# Point mutations in a minibinder against a YARHG domain-containing protein

The target was a YARHG domain-containing protein from Phyllobacteriaceae, modelled with this sequence: MNQFTKANLRQLSCENLWYVRNSIFAENGYCFRTKRAQSYFDNAGCWVSDQAQVKLSLIERQNVGSIVQVEGERGCPK

The starting design was a minibinder of 76 residues: SALRARQIRLRRRKKLLTNHAKTFHILAMNTSAPDLKEYFFRMSAKKKREVKEAQAELAVVEALLNLNGGGDGASN

Modelled complex:
Amino acid sequence: MNQFTKANLRQLSCENLWYVRNSIFAENGYCFRTKRAQSYFDNAGCWVSDQAQVKLSLIERQNVGSIVQVEGERGCPK
Amino acid sequence: SALRARQIRLRRRKKLLTNHAKTFHILAMNTSAPDLKEYFFRMSAKKKREVKEAQAELAVVEALLNLNGGGDGASN
Repeated sequence: MNQFTKANLRQLSCENLWYVRNSIFAENGYCFRTKRAQSYFDNAGCWVSDQAQVKLSLIERQNVGSIVQVEGERGCPK
Repeated sequence: SALRARQIRLRRRKKLLTNHAKTFHILAMNTSAPDLKEYFFRMSAKKKREVKEAQAELAVVEALLNLNGGGDGASN
């Protein structure tokens, strides 16, 4: 159970921020829709097609929120 | 066949999980941030366990394919 600080997240590249954020969703069963995400993550065992319905823990929600904020600060591609 | 389709899916899954384990390991080695480093090592270890599970499933599928096909002359 690791809460990430924004200071530490700012050390990651845009690509790494994207990968960590999507890894959190993948671990919680999200079925990726984009070709980019599907090239990195296995949809075979996924069970949630609507990203808004993915059940994240409190810490996971905080981490995703922090990652999105850092991605936004840096103008990372969506 | 259904069994061959499962073999193909398991080979793909094993490859993707192996790449995840390597990616998390590299990320862990390249960060000094303790919160991220611990997370990356934990995820690398988890992905390595998932590779072993996929390997075990694949071995069963390939054995069943060999029984049905009468041997593929494989190098195992």

Nothing was measured experimentally, and every structure and outcome described here was a computational prediction.

The binder met the site with two helices and the loop between them. Its first helix lay against target residues Asn16, Tyr19, Tyr40, Phe41 and Asp42. The loop and the start of the second helix faced the target's N-terminal region, including Asn2, Phe4, Thr5, Asn8, Leu9 and Leu12, and that helix continued past target Val20 and Glu27. Each candidate carried one binder mutation, chosen by a script, and was compared with the parent sequence, meaning the best design up to that point.

## Tyr39Leu

The Tyr39Leu form of the binder was predicted to grip the target far less tightly. In the starting design, this tyrosine in the second helix rested against target Phe4. With leucine, the complex could not be modelled reliably, so the new contacts were unknown. Loss of packing between aromatic rings was a plausible cause. The tyrosine was retained.

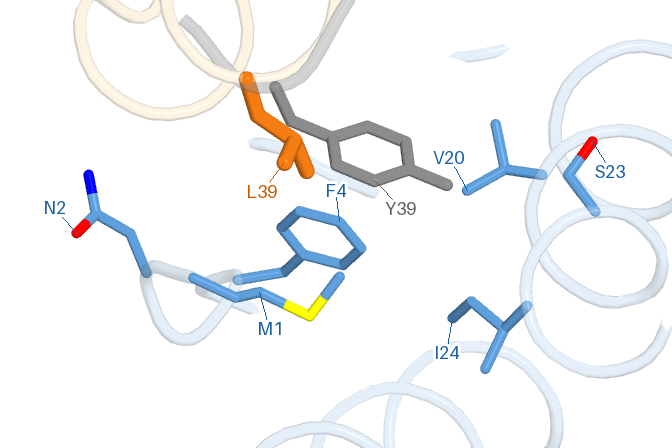
Binder Tyr39Leu, with the old side chain in gray, the new one in orange and target residues, including Phe4, Val20 and Ile24, in blue. Here and below, any dashes link polar atoms that lie close in one sampled model; the discussion ignores those that don't recur across predictions.

## Asp35Glu

According to the prediction, Asp35Glu made binding stronger. The aspartate, near the start of the second helix, lay against target Phe4 and Asn8 and formed hydrogen bonds with Asn8 and the backbone of Thr5. Glutamate preserved these contacts and added a hydrogen bond to the side chain of target Thr5, probably because its extra methylene extended the reach of the carboxylate. Elsewhere, binder Arg12 gained a hydrogen bond to the backbone of target Gln38. This candidate became the parent sequence.

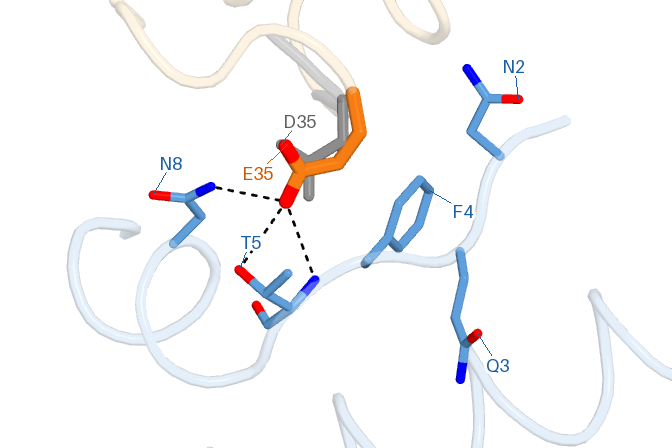
Binder Asp35Glu beside target Phe4, Thr5 and Asn8.

## Asn66Gly

The Asn66Gly variant was expected to keep roughly the affinity of the parent sequence. This position lay far along the second helix, where neither residue made a lasting contact with the target. Glycine tends to destabilize helices, but no such cost was apparent here. The mutation was not carried forward.

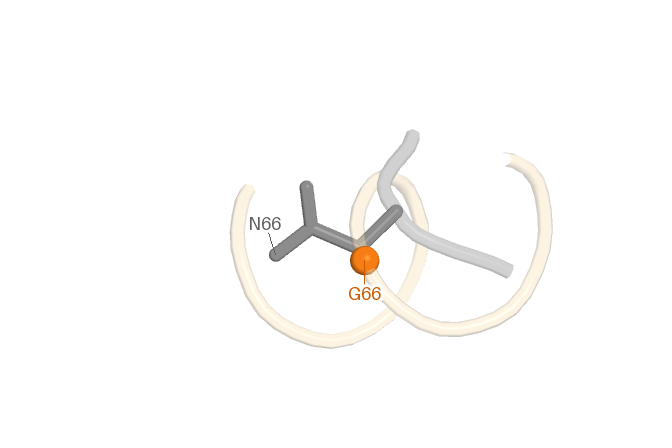
Binder Asn66Gly, with no target residue near enough to be drawn.

## Leu16His

With Leu16His, the binder was predicted to be about on par with the parent sequence. Histidine sat against target Asp42 from the first helix, as leucine had, and found no new partner. The hydrogen bond between binder Arg12 and the backbone of target Gln38 disappeared without evident cost, which suggested that it contributed little. The parent sequence was unchanged.

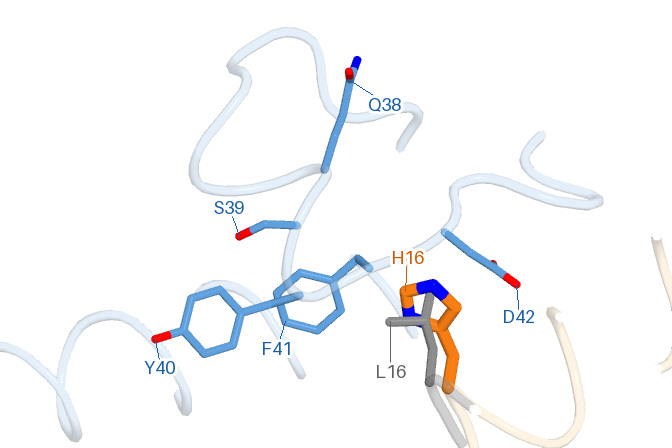
Binder Leu16His beside the target segment from Gln38 to Asp42.

## Leu16Phe

Leu16Phe made the design bind the target better in the model. Whereas leucine had contacted only target Asp42, phenylalanine also reached Tyr40 and Phe41. Binder Arg12 gave up its hydrogen bond to the backbone of target Gln38 and formed a salt bridge with target Asp42. A ring larger and less polar than that of histidine appeared to suit this aromatic patch, although the salt bridge may also have helped. This candidate, carrying Asp35Glu and Leu16Phe, became the parent sequence.

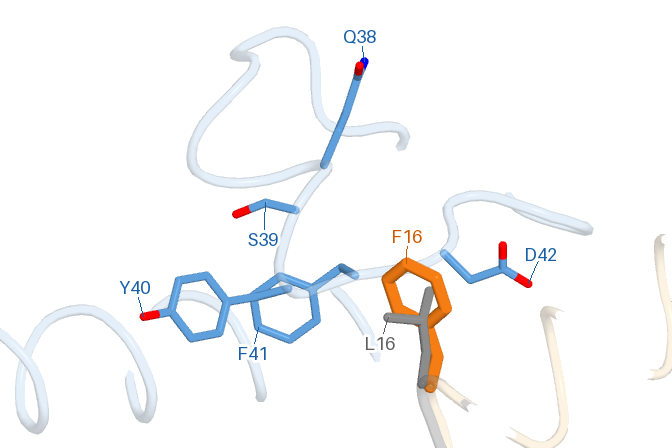
Binder Leu16Phe with target Tyr40, Phe41 and Asp42.

## Glu38Leu

For Glu38Leu, the computed affinity was essentially flat. This glutamate in the second helix had formed a hydrogen bond with target Asn2 in the starting design, but only grazed it in the parent sequence. Leucine did likewise, so there was apparently little to lose by removing the charge and little to gain from a hydrophobic group. The mutation was not adopted.

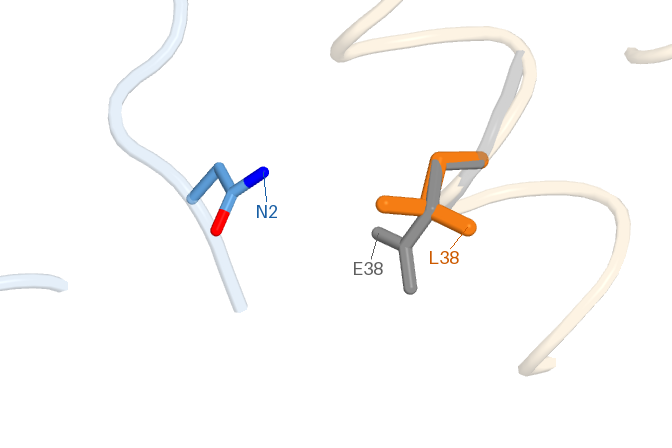
Binder Glu38Leu near target Asn2.

## Leu36Glu

The Leu36Glu form held the target far less tightly in the prediction. Leucine, early in the second helix, fitted against target Phe4, Asn8 and Leu12, whereas glutamate no longer reached Leu12. The neighbouring binder Glu35 also lost its packing with target Phe4 and its hydrogen bonds to Thr5, while its backbone gained a hydrogen bond to target Asn2. A carboxylate is costly to remove from water and was probably a poor match for this largely hydrophobic surface. Leucine was kept.

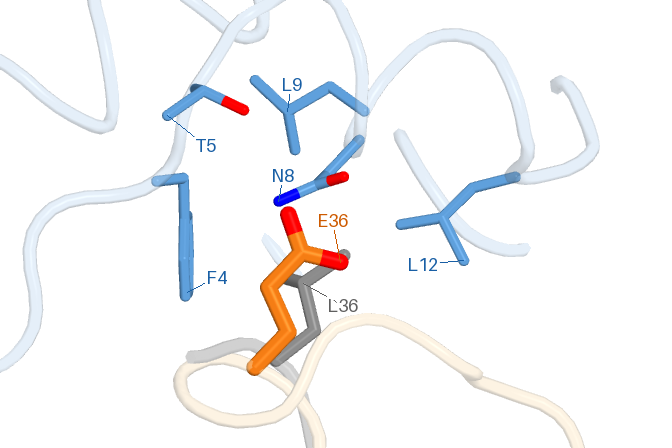
Binder Leu36Glu among target Phe4, Asn8, Leu9 and Leu12.

## Ala33Leu

As modelled, Ala33Leu made binding much weaker. Alanine, in the loop between the helices, touched target Asn8. Leucine kept that contact and extended to target Gln11, but binder Glu35 lost its packing with target Phe4 and its hydrogen bonds to Thr5. The larger side chain may have wedged this part of the binder out of position, so that a local gain in contact came at a greater cost nearby. The candidate was set aside.

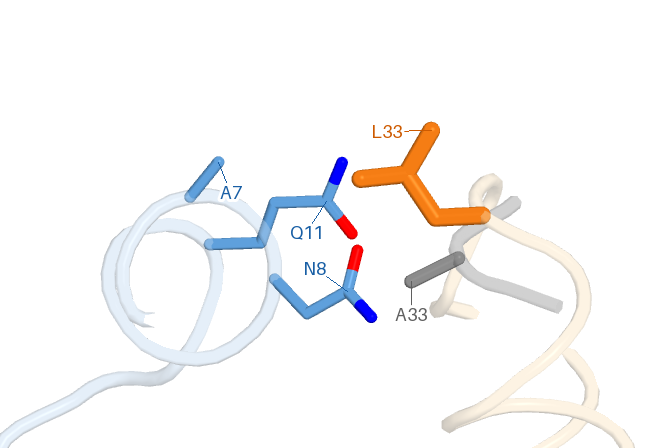
Binder Ala33Leu beside target Ala7, Asn8 and Gln11.

## Tyr39Ile

The Tyr39Ile variant was predicted to lose a great deal of affinity. In the parent sequence, the tyrosine lay against target Met1 and Phe4, whereas isoleucine contacted Asn2 and Phe4. Binder Phe40 gained a contact with target Leu12, but binder Glu35 again lost its hold on target Phe4 and Thr5. Together with Tyr39Leu, this suggested that a smaller aliphatic group could not replace the broad side chain of tyrosine, although neither candidate separated the role of the ring from that of the hydroxyl. Tyrosine remained in place.

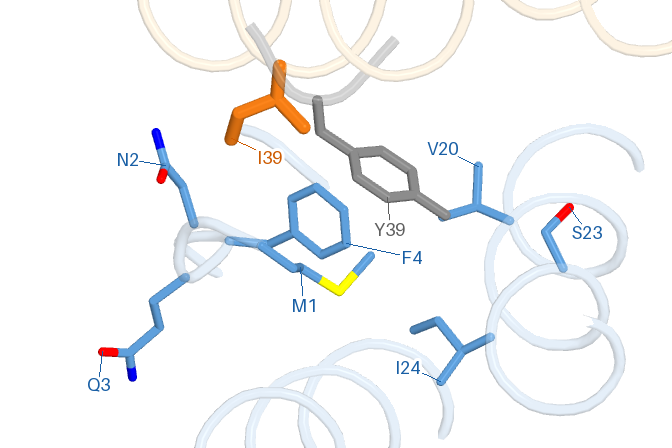
Binder Tyr39Ile with target residues including Met1, Asn2 and Phe4.

## Arg42Lys

With Arg42Lys, the design was expected to bind about as well as the parent sequence. From this position in the second helix, both arginine and lysine only brushed target Met1. The exchange conserved the positive charge at a marginal contact, which probably explained the lack of effect. It was not carried forward.

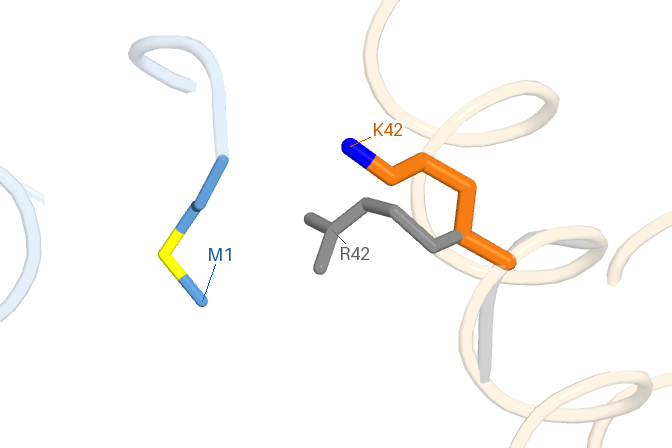
Binder Arg42Lys near target Met1.

## Leu36Val

Leu36Val made the modelled binding much worse. Valine still touched target Phe4 but lacked the contacts that leucine made with Asn8 and Leu12. Binder Glu35 also lost its packing with target Phe4 and its hydrogen bonds to Thr5. Since both a charged and a shorter nonpolar replacement fared badly, the position seemed to need reach as well as hydrophobicity. The parent sequence stood.

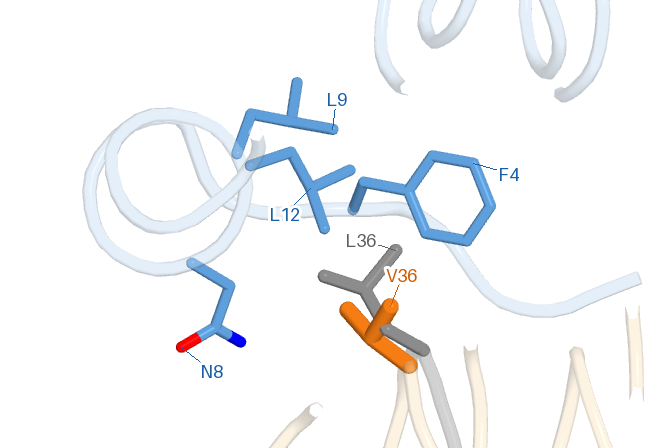
Binder Leu36Val facing target Phe4, Asn8, Leu9 and Leu12.

## Glu35Tyr

For Glu35Tyr, the computed affinity went down. Glutamate had rested against target Phe4 and Asn8 and formed hydrogen bonds with Thr5 and Asn8. Tyrosine replaced all of this with packing against target Asn2. The bulky phenol presumably could not fit where the carboxylates of aspartate and glutamate had accepted hydrogen bonds. Glutamate was retained.

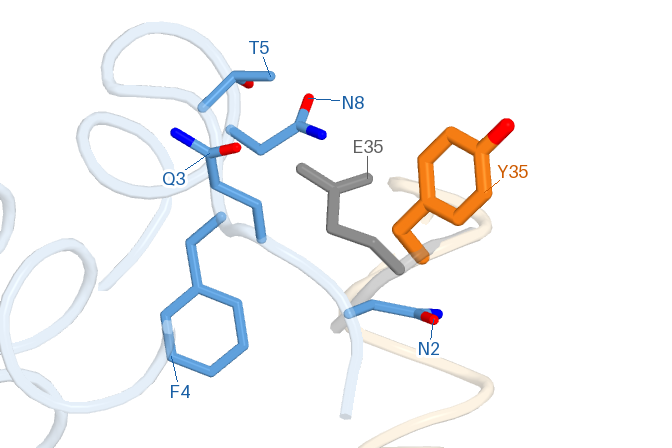
Binder Glu35Tyr with target Asn2, Phe4, Thr5 and Asn8.

## His20Phe

The His20Phe form was predicted to have a much looser grip on the target. Histidine, in the first helix, lay against target Tyr19 and Phe41 and formed hydrogen bonds with Tyr19 and the backbone of Tyr40. Phenylalanine, which has no ring nitrogens, lost those bonds and the packing with Tyr19, touching target Ser23 and Phe41 instead. Despite its aromatic surroundings, this position appeared to depend on polar atoms. The mutation was rejected.

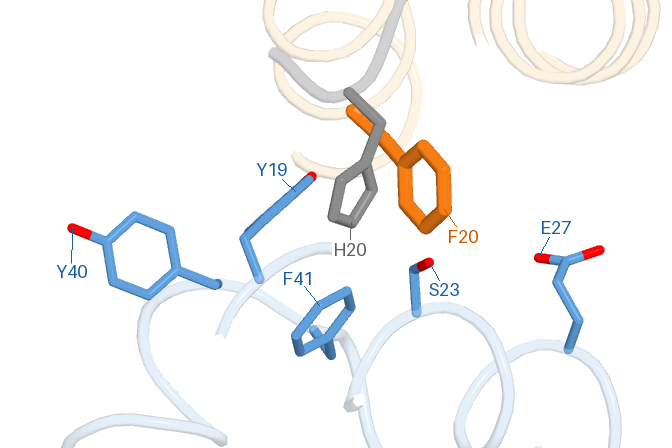
Binder His20Phe among target Tyr19, Ser23, Tyr40 and Phe41.

## Leu27His

On this prediction, Leu27His made binding far weaker. Leucine, late in the first helix, sat against target Asn16 and Tyr19. Histidine kept both contacts and added a hydrogen bond to Asn16, so the contacts did not explain the result. One possibility was that partly burying a polar ring cost more than the new bond returned. Leucine stayed in the parent sequence.

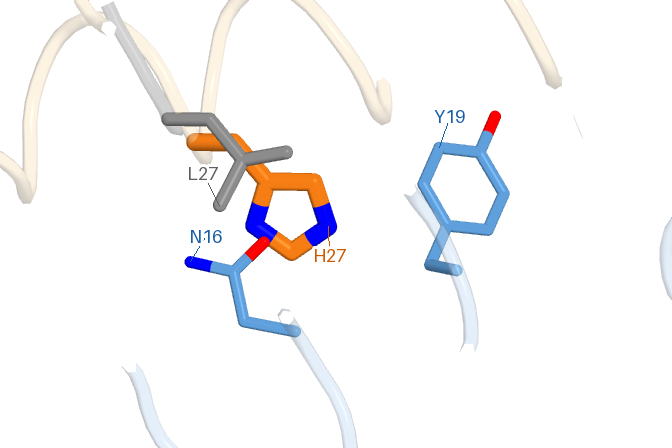
Binder Leu27His beside target Asn16 and Tyr19.

## Glu38Arg

The Glu38Arg variant was expected to retain about the affinity of the parent sequence. Arginine, like glutamate, made only glancing contact with target Asn2. Acidic, nonpolar and basic side chains had thus all behaved alike here, consistent with a position at the rim of the interface. The mutation was not adopted.

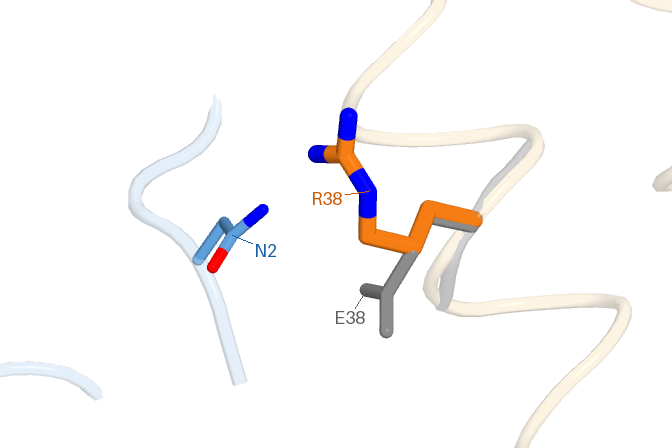
Binder Glu38Arg near target Asn2.

## Phe16Tyr

With Phe16Tyr, the design was predicted to be a poorer binder than the parent sequence. Tyrosine remained against target Tyr40 and Asp42 but lost the contact with Phe41. Binder Arg12 lost both its packing and its salt bridge with target Asp42, while binder Arg42 settled against target Met1. The added hydroxyl may have shifted the ring and disturbed the nearby ion pair. Phenylalanine was kept.

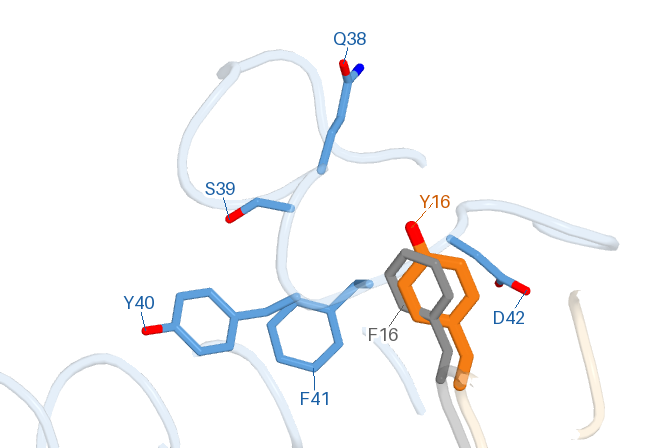
Binder Phe16Tyr with target Tyr40, Phe41 and Asp42.

## Asp35Glu and Leu16Phe together

The best design overall combined Asp35Glu and Leu16Phe. Its interface was modelled with confidence, and it was predicted to bind far better than the starting design.

Its sequence was: SALRARQIRLRRRKKFLTNHAKTFHILAMNTSAPELKEYFFRMSAKKKREVKEAQAELAVVEALLNLNGGGDGASN

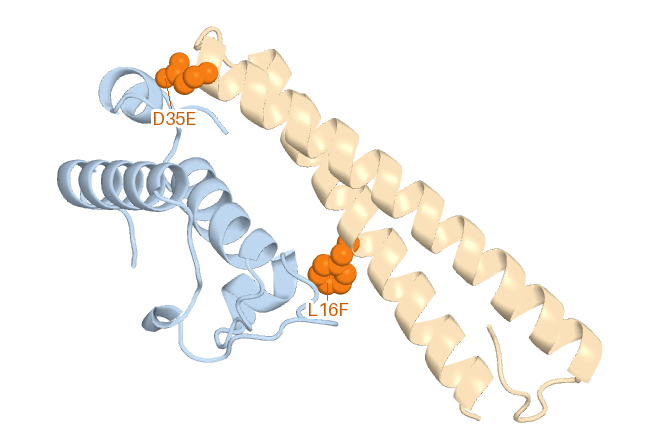
The final complex, with the target in pale blue, the binder in pale orange and the side chains of binder Phe16 and Glu35 as orange spheres.

Against the target's N-terminal region, the predictions favored a binder with a carboxylate at position 35, preferably glutamate, which reached the side chain of target Thr5. They also favored a hydrophobic side chain of leucine's length at 36, tyrosine at 39 and a small residue such as alanine at 33. These positions seemed to act as a unit, because mutations at 33, 36 and 39 could each break the hydrogen bonds between binder Glu35 and target Thr5.

Along the binder's first helix, the predictions favored phenylalanine at 16 against target Tyr40, Phe41 and Asp42, a hydrogen-bonding histidine at 20, and nonpolar leucine at 27 against target Asn16 and Tyr19. Binder Thr23, Phe24, Phe40 and Met43 supplied further packing, and salt bridges joined binder Arg12 to target Asp42 and binder Lys46 and Lys47 to target Glu27. None of these supporting residues was mutated, nor was binder Glu50, which lay near the like charge of target Glu27, so their contributions remained untested.

The mutations tried at binder positions 38, 42 and 66 made little difference. The changes to avoid, on these predictions, were added bulk at 33, tyrosine at 16 or 35, an acidic or shorter side chain at 36, an aliphatic residue at 39, a nonpolar ring at 20 and a polar ring at 27.